# Mutating a nanobody against a Streptomyces alpha/beta fold hydrolase

The target, an alpha/beta fold hydrolase from Streptomyces: MAFYVTQGNGSTIVLDSGGGEDSSQWKDIVPRLHAATGATVITYDRAGLGKSDVVPGAWKVESAVSNLKAGLKKLGVTKDVTLVSHSQAGEIANYLAQDNPEMLSGAVLVDANLPQFFTDEEIPRLVAGTQPEVDAAKRDPEKPENRQLISTAEGFAAAHQAFHKVVWPASVPVTVMVSERTPFARSPEDAQRWRDAAAAFAQEAPNRTLVTAKGTSHEVPTDRPDLVIKEIEAAFAAQQ

The starting nanobody (VHH): EVQLVESGGGLVQAGGSLRLSCVASGIDLETTLPAWYRQPPGNERDWVATIYKDKTAYADSVKGRFTVSRDNAKNTLYLQMNSLEPEDTATYYCWDYDNNIWGQGTLVTVSS

Computed backbone of the complex, before any changes:
Amino acid sequence: MAFYVTQGNGSTIVLDSGGGEDSSQWKDIVPRLHAATGATVITYDRAGLGKSDVVPGAWKVESAVSNLKAGLKKLGVTKDVTLVSHSQAGEIANYLAQDNPEMLSGAVLVDANLPQFFTDEEIPRLVAGTQPEVDAAKRDPEKPENRQLISTAEGFAAAHQAFHKVVWPASVPVTVMVSERTPFARSPEDAQRWRDAAAAFAQEAPNRTLVTAKGTSHEVPTDRPDLVIKEIEAAFAAQQ
Amino acid sequence: EVQLVESGGGLVQAGGSLRLSCVASGIDLETTLPAWYRQPPGNERDWVATIYKDKTAYADSVKGRFTVSRDNAKNTLYLQMNSLEPEDTATYYCWDYDNNIWGQGTLVTVSS
Repeated sequence: MAFYVTQGNGSTIVLDSGGGEDSSQWKDIVPRLHAATGATVITYDRAGLGKSDVVPGAWKVESAVSNLKAGLKKLGVTKDVTLVSHSQAGEIANYLAQDNPEMLSGAVLVDANLPQFFTDEEIPRLVAGTQPEVDAAKRDPEKPENRQLISTAEGFAAAHQAFHKVVWPASVPVTVMVSERTPFARSPEDAQRWRDAAAAFAQEAPNRTLVTAKGTSHEVPTDRPDLVIKEIEAAFAAQQ
Repeated sequence: EVQLVESGGGLVQAGGSLRLSCVASGIDLETTLPAWYRQPPGNERDWVATIYKDKTAYADSVKGRFTVSRDNAKNTLYLQMNSLEPEDTATYYCWDYDNNIWGQGTLVTVSS
């Protein structure tokens, strides 16, 4: 996988992009975050995105976690990580934190997928609600975003039933940012379930902070990059 | 067309001071993210200092001794280096993140 490093001091901030996005999602945030914190800042392209090789078949979160761990290990990054994850990358973050809490000094989950959202009731609604977009993507499957959507849709229900059971460790502090409009602007019920899941996640331990990103769509890093930087800087400073 | 040109390197005794300059052409340093790096003899290139708007960041090894600044009217990045030590001996490079360009470097030698 392709990794991009902005060298700083020893503590590391890792930014993980939303579904269908490569590392360029963070290009305007990376340098400002480095200047604000002095940290080493790392971005990367997940499999099938940006300059990383395409991997055929259903998207497997276990492989995504393993690949991120292996890449960070090759860079000498095995502890003192502040992990920043947008949207779908929240699934990677939750599995990584559950299985490797010693790597993380903290995290910022930016309008991220959380286990609390993917209930037995919500999963079939998501499958049904996204099917037209998946069908459209299958008509032009060579586009990177379409490959990701198709790959994610394959086995979606089973994958998210498993994700619902993942537990964020109490030892790892986390800031949860939730967008004002949510990814479900056309479904008030799903929008509220998204907000409720963020609130429930934040309430599960005292070292968790909930931040509502006012004036944003789901694209919080694009809509309010200064707010994202502020919350990352605060999370990073708290762990120094 | 985009170019960064460093100057101000030289030989200096330990405890001395130097000021490095990096003149940019083809880009506007006010709106980009310039930084200083250095490469000690036989070693990899290490980050030294970054400036972005009102914020500066420094490698731990140079904090309190080095100051990065920018003169927007001259489109020039500076590195004021005080209390120099032999370990500061390196080729110093100007770099711009937004354009991913490097200057040619300027050699600083700090003698005992």

Numbering runs sequentially along each chain, with no antibody scheme. All structures and effects on binding here are computed, not measured.

The site is a helical stretch of the target, around P31 to A36, and a neighbouring loop, Q7 to N9. Against the helix, binder L33 and Y97 meet target P31, binder W47 and T50 hydrogen-bond to target H34, and binder Y52, K55 and A57 gather around target A35 and A36. Along the loop, the backbone of binder W47 hydrogen-bonds to Q7, and those of binder Y58 and D60 to N9.

## Candidate 1: positions 33 and 97

The mutations are L to Y at position 33 and Y to R at position 97, and the predicted classification is affinity-reducing.

Binder L33 in CDR1 rests on target P31, while Y97 in CDR3 covers target V30 and P31. The mutant cannot be placed reliably, so its contacts are unknown. A bulky ring and a charge may suit this small nonpolar patch poorly, but their effects cannot be separated. The starting design stays.

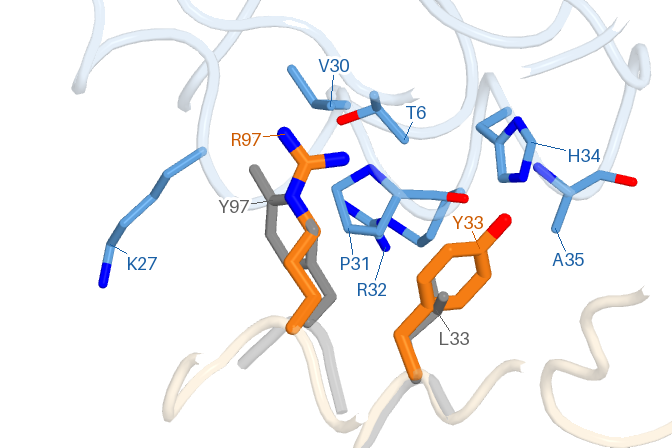
L to Y at position 33 and Y to R at position 97, overlaid on the earlier pose, with old side chains gray, new ones orange and target residues, including V30 and P31, blue. Only one of the repeated predictions is pictured each time, with dashes for its possible hydrogen bonds; the text follows the consensus of the predictions, so the two can differ.

## Candidate 2: position 55

If we introduce K to R at position 55, what we expect to see is much looser binding.

Binder K55 in CDR2 lies against target A36 and forms a salt bridge with target E233. Arginine keeps the charge, yet no dependable binding geometry emerges. Its broader tip may fit badly, though the contacts do not settle this. Lysine stays.

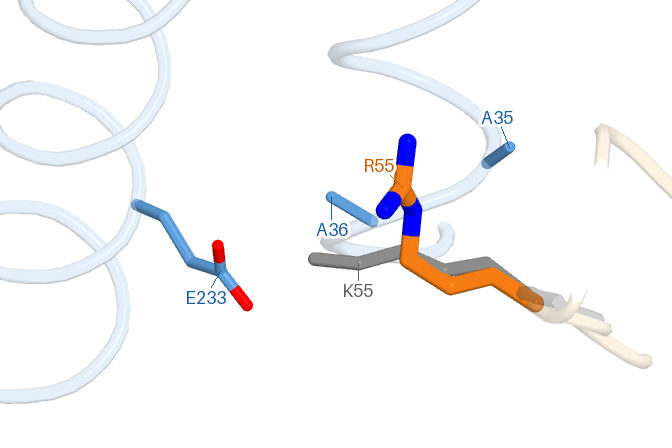
K to R at position 55, overlaid on the earlier pose beside target A35, A36 and E233.

## Candidate 3: position 33

If this binder is mutated from L to M at position 33, it is predicted to bind much more strongly.

Leucine meets only target P31, whereas methionine also reaches H34. Its flexible, unbranched chain probably follows the helix surface better. Elsewhere, binder Y37 now touches target Q7, binder Y52 reaches P31, and binder Y97 hydrogen-bonds to the backbone of target K27. This becomes the best design so far.

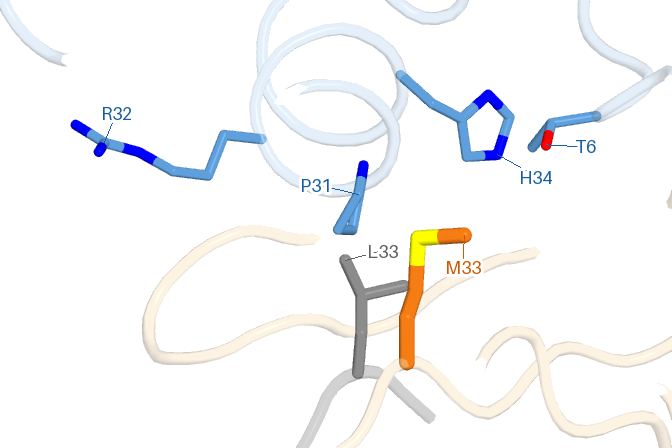
L to M at position 33, with target T6, P31, R32 and H34.

## Candidate 4: positions 59 and 97

Per the modelling, A to Y at position 59 with Y to W at position 97 appears to compromise binding severely.

Binder position 59 only grazes target N9 with either residue. Binder W97 still covers target K27, V30 and P31 and adds packing and a hydrogen bond at T6, but loses the bond to the K27 backbone. Binder W47 also loses its backbone bond to target Q7. Those losses may outweigh the extra contact. Neither mutation is kept.

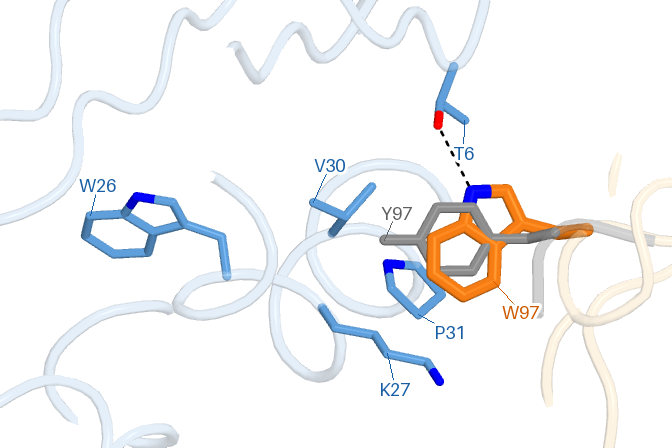
Y to W at position 97, with target T6, K27, V30 and P31.

## Candidate 5: positions 32 and 97

Basically, T to S at position 32 with Y to L at position 97 pushes predicted binding sharply downward.

Binder T32 has no persistent contact with the target, while Y97 both packs against the helix and bonds to its backbone. Leucine's side chain cannot make that bond, so it is the likelier culprit, although there is no trustworthy complex to inspect. Both are dropped.

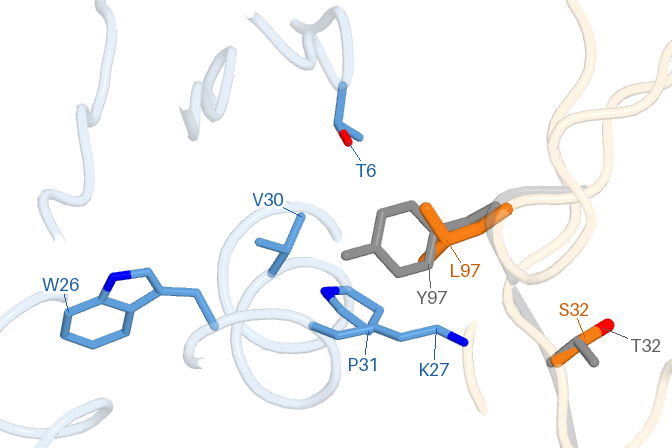
T to S at position 32 and Y to L at position 97, overlaid on the earlier pose near target K27, V30 and P31.

## Candidate 6: positions 95 and 97

With W to E at position 95 and Y to W at position 97, the computed classification is strongly affinity-reducing.

Binder W95 only brushes target T6, but its ring may support CDR3 in a way glutamate cannot. Tryptophan at 97 again removes the tyrosine hydroxyl. The mutant's placement is uncertain, and neither change carries forward.

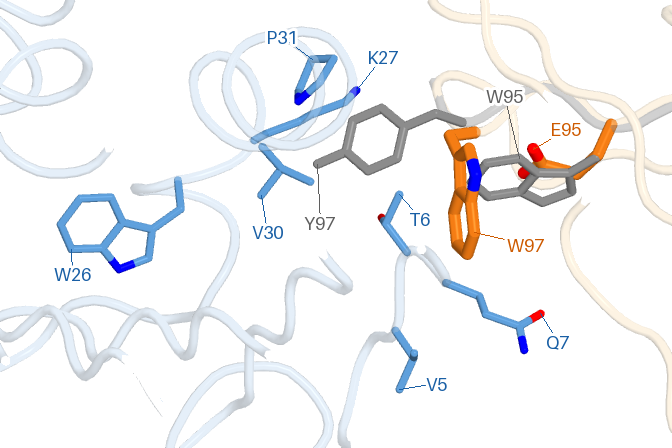
W to E at position 95 and Y to W at position 97, overlaid on the earlier pose near target T6, K27 and P31.

## Candidate 7: position 52

Introduce Y to R at position 52, and the prediction is far looser binding.

Binder Y52 in CDR2 lies across target P31 and R32. Arginine would remove the ring and put a positive charge beside another, which may explain why no convincing complex appears. Tyrosine stays.

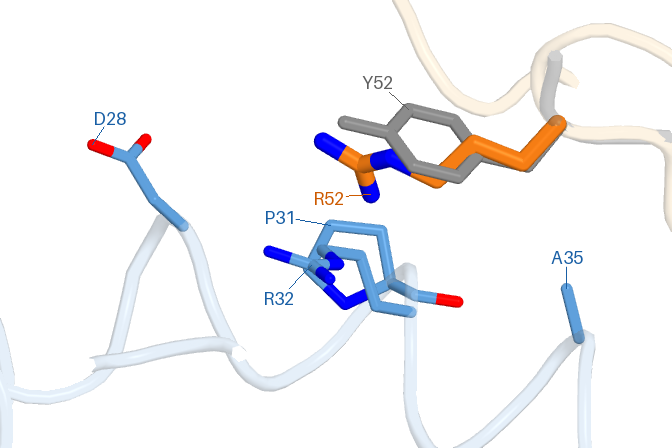
Y to R at position 52, overlaid on the earlier pose near target P31, R32 and A35.

## Candidate 8: positions 95 and 97

Given W to T at position 95 and Y to F at position 97, the binder is expected to hold the target much less strongly.

Phenylalanine keeps a ring for target V30 and P31 but has no hydroxyl to offer the K27 backbone. Threonine removes bulk near target T6. With paired changes and no reliable placement, we cannot blame the hydroxyl alone. Both are discarded.

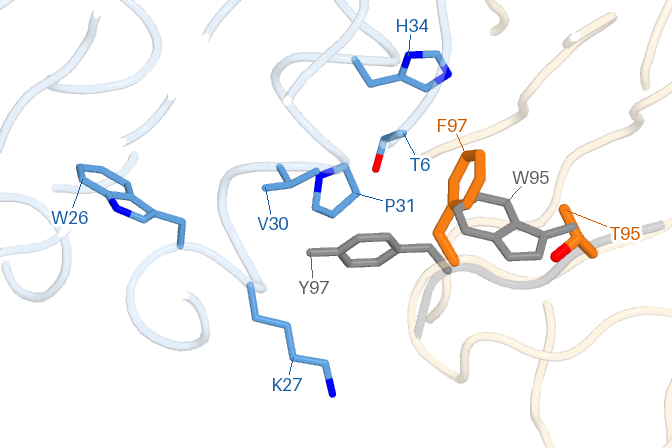
W to T at position 95 and Y to F at position 97, overlaid on the earlier pose near target T6, K27 and V30.

## Candidate 9: positions 57 and 59

Per the calculations, A to Q at position 57 with A to G at position 59 appears to boost binding.

Binder A57 simply touches target A35. Glutamine keeps that contact, hydrogen-bonds to the A35 backbone and reaches target G38. Backbone carbonyls are often exposed where a helix ends, which suits an amide donor. Position 59 still skims target N9, and binder D46 gains a hydrogen bond to target Q7. Glutamine is a plausible contributor, but is not tested alone. Both mutations join M33 in the best design so far.

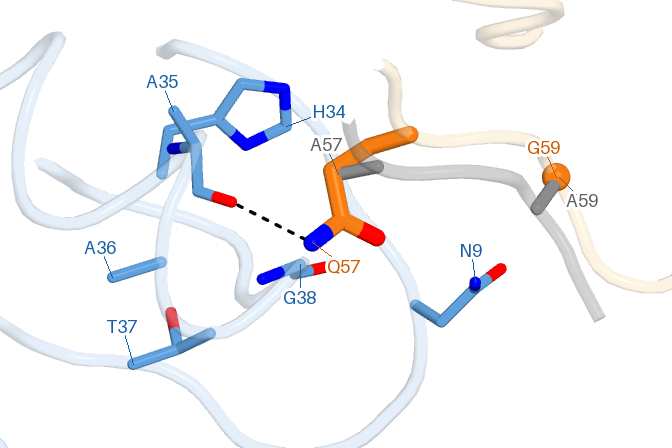
A to Q at position 57 and A to G at position 59, with target N9, A35 and G38.

## Candidate 10: position 57

Basically, Q to D at position 57 sends modelled binding steeply downward.

Aspartate is shorter than glutamine, negatively charged and unable to donate the hydrogen bond to the backbone of target A35. The carbonyls there may repel it, though its actual position is unresolved. Glutamine stays.

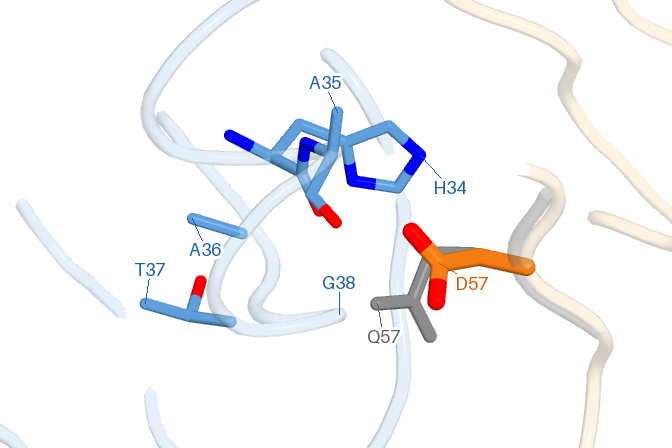
Q to D at position 57, overlaid on the earlier pose near target A35 and G38.

## Candidate 11: position 58

For Y to R at position 58, the predicted classification is affinity-neutral.

Both residues hydrogen-bond to target N9 through their backbone, which probably explains why the side chain matters little. Binder W47 picks up contact with N9 without evident benefit. The mutation is not adopted.

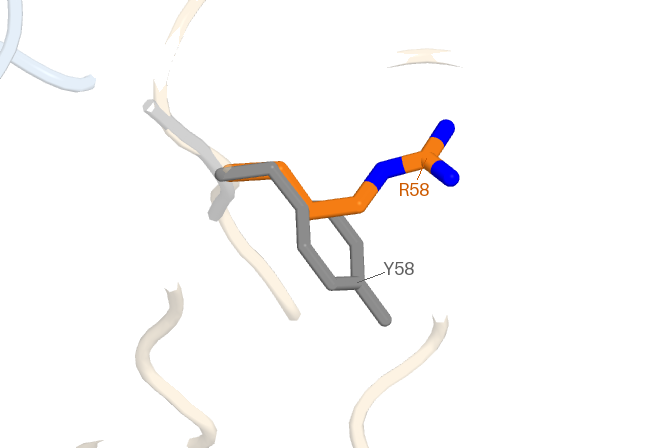
Y to R at position 58, with no target residue near enough to draw.

## Candidate 12: positions 97 and 98

If we introduce Y to L at position 97 and D to T at position 98, we see much looser computed binding.

Binder Y97 and the backbone of D98 both hydrogen-bond to target K27. The mutant is modelled on a different surface, with L97 against target P124 and V127, and T98 just skirting target A157, A158 and Q161. That shift suggests a lost anchor at the original site. Neither mutation is kept.

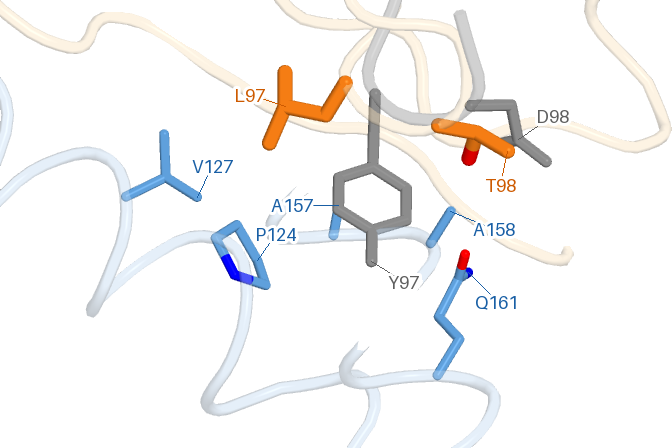
Y to L at position 97 and D to T at position 98, with the old binder overlaid on the new pose near target P124, V127 and Q161.

## Candidate 13: position 97

With only Y to L at position 97, the binder is predicted to bind far less strongly.

This isolates the mutation shared by candidates 5 and 12, and it yields no credible complex. Being hydrophobic is apparently not enough beside target V30 and P31. The ring, the bond to target K27, or both seem necessary, and Y97 stays.

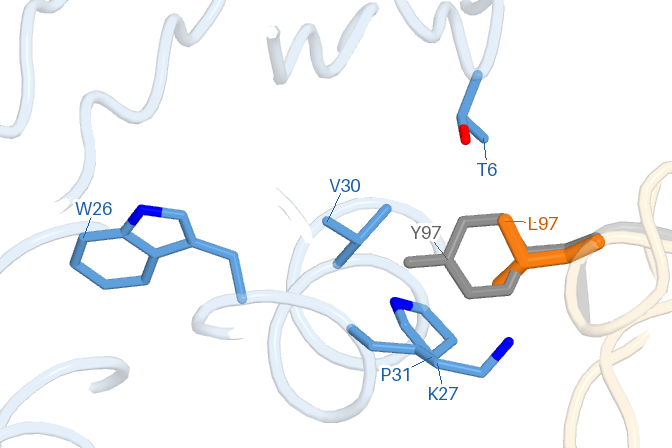
Y to L at position 97, overlaid on the earlier pose near target K27, V30 and P31.

## Candidate 14: position 57

Per the prediction, Q to F at position 57 appears to compromise binding badly.

Glutamine's contacts with target A35 and G38 vanish as the binder relocates, putting F57 against target E121 and P124. A rigid ring with no donor presumably suits the helix end poorly. Q57 is retained.

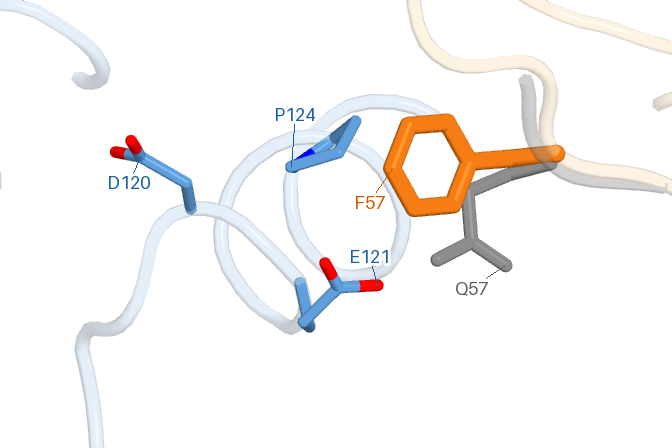
Q to F at position 57, with the old binder overlaid on the new pose near target D120, E121 and P124.

## Candidate 15: position 59

Basically, G to T at position 59 leaves predicted binding about where it is.

Either residue makes only glancing contact with target N9. Binder D46 loses its hydrogen bond to target Q7, and binder D60 its packing on N9, so those contacts seem dispensable. Glycine stays, though it does not look essential.

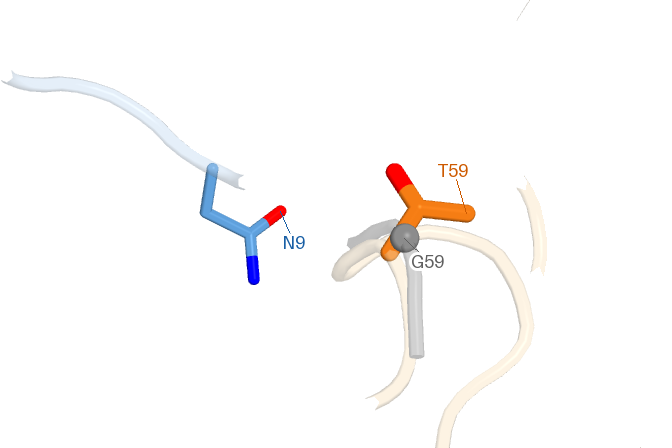
G to T at position 59, with target N9.

## Candidate 16: positions 52 and 57

The mutations are Y to V at position 52 and Q to I at position 57, and the pair is computed to be strongly affinity-reducing.

Binder Y52 spans target P31, R32 and A35, a stretch valine is probably too short to cover. Isoleucine cannot reproduce glutamine's bond to the A35 backbone. The new contacts cannot be established, and both mutations are dropped.

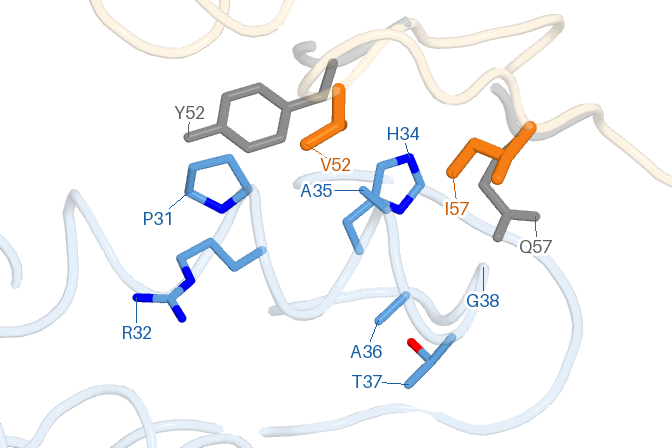
Y to V at position 52 and Q to I at position 57, overlaid on the earlier pose near target P31, R32, A35 and G38.

## The best design and what this target wants

Candidate 9 is the best overall, carrying L to M at position 33, A to Q at position 57 and A to G at position 59. Its modelled interface is confident, and it is predicted to bind far better than the start.

Final sequence: EVQLVESGGGLVQAGGSLRLSCVASGIDLETTMPAWYRQPPGNERDWVATIYKDKTQYGDSVKGRFTVSRDNAKNTLYLQMNSLEPEDTATYYCWDYDNNIWGQGTLVTVSS

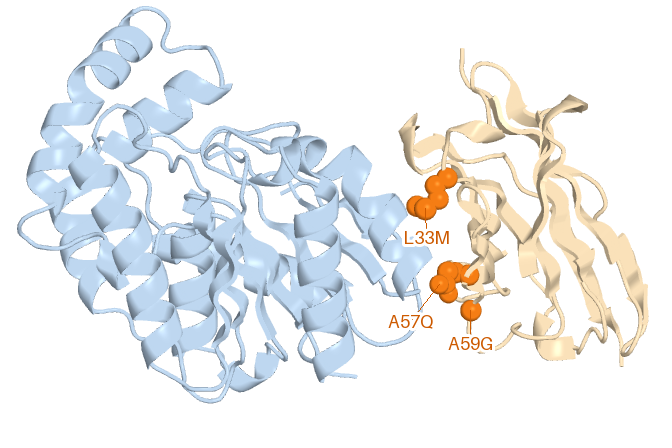
The whole final complex, with the target pale blue, the binder pale orange and side chains that differ from the start as orange spheres.

The predictions favor a binder that packs along the helix and hydrogen-bonds to the backbone at both ends. That means flexible, nonpolar M33 against target P31 and H34, aromatic Y52 across target P31, R32 and A35, the ring and hydroxyl of Y97 at the K27 end, and the neutral amide of Q57 at the A35 end. Binder W47, T50 and D60 hold target H34 and the Q7 to N9 loop, though substitutions there are untested.

There is room for arginine at binder position 58 and threonine at 59. The predictions disfavor arginine at 52 or 55, aspartate or phenylalanine at 57, and leucine at 97. Every other replacement of Y97, and both replacements of W95, also fare poorly, but always alongside a second mutation.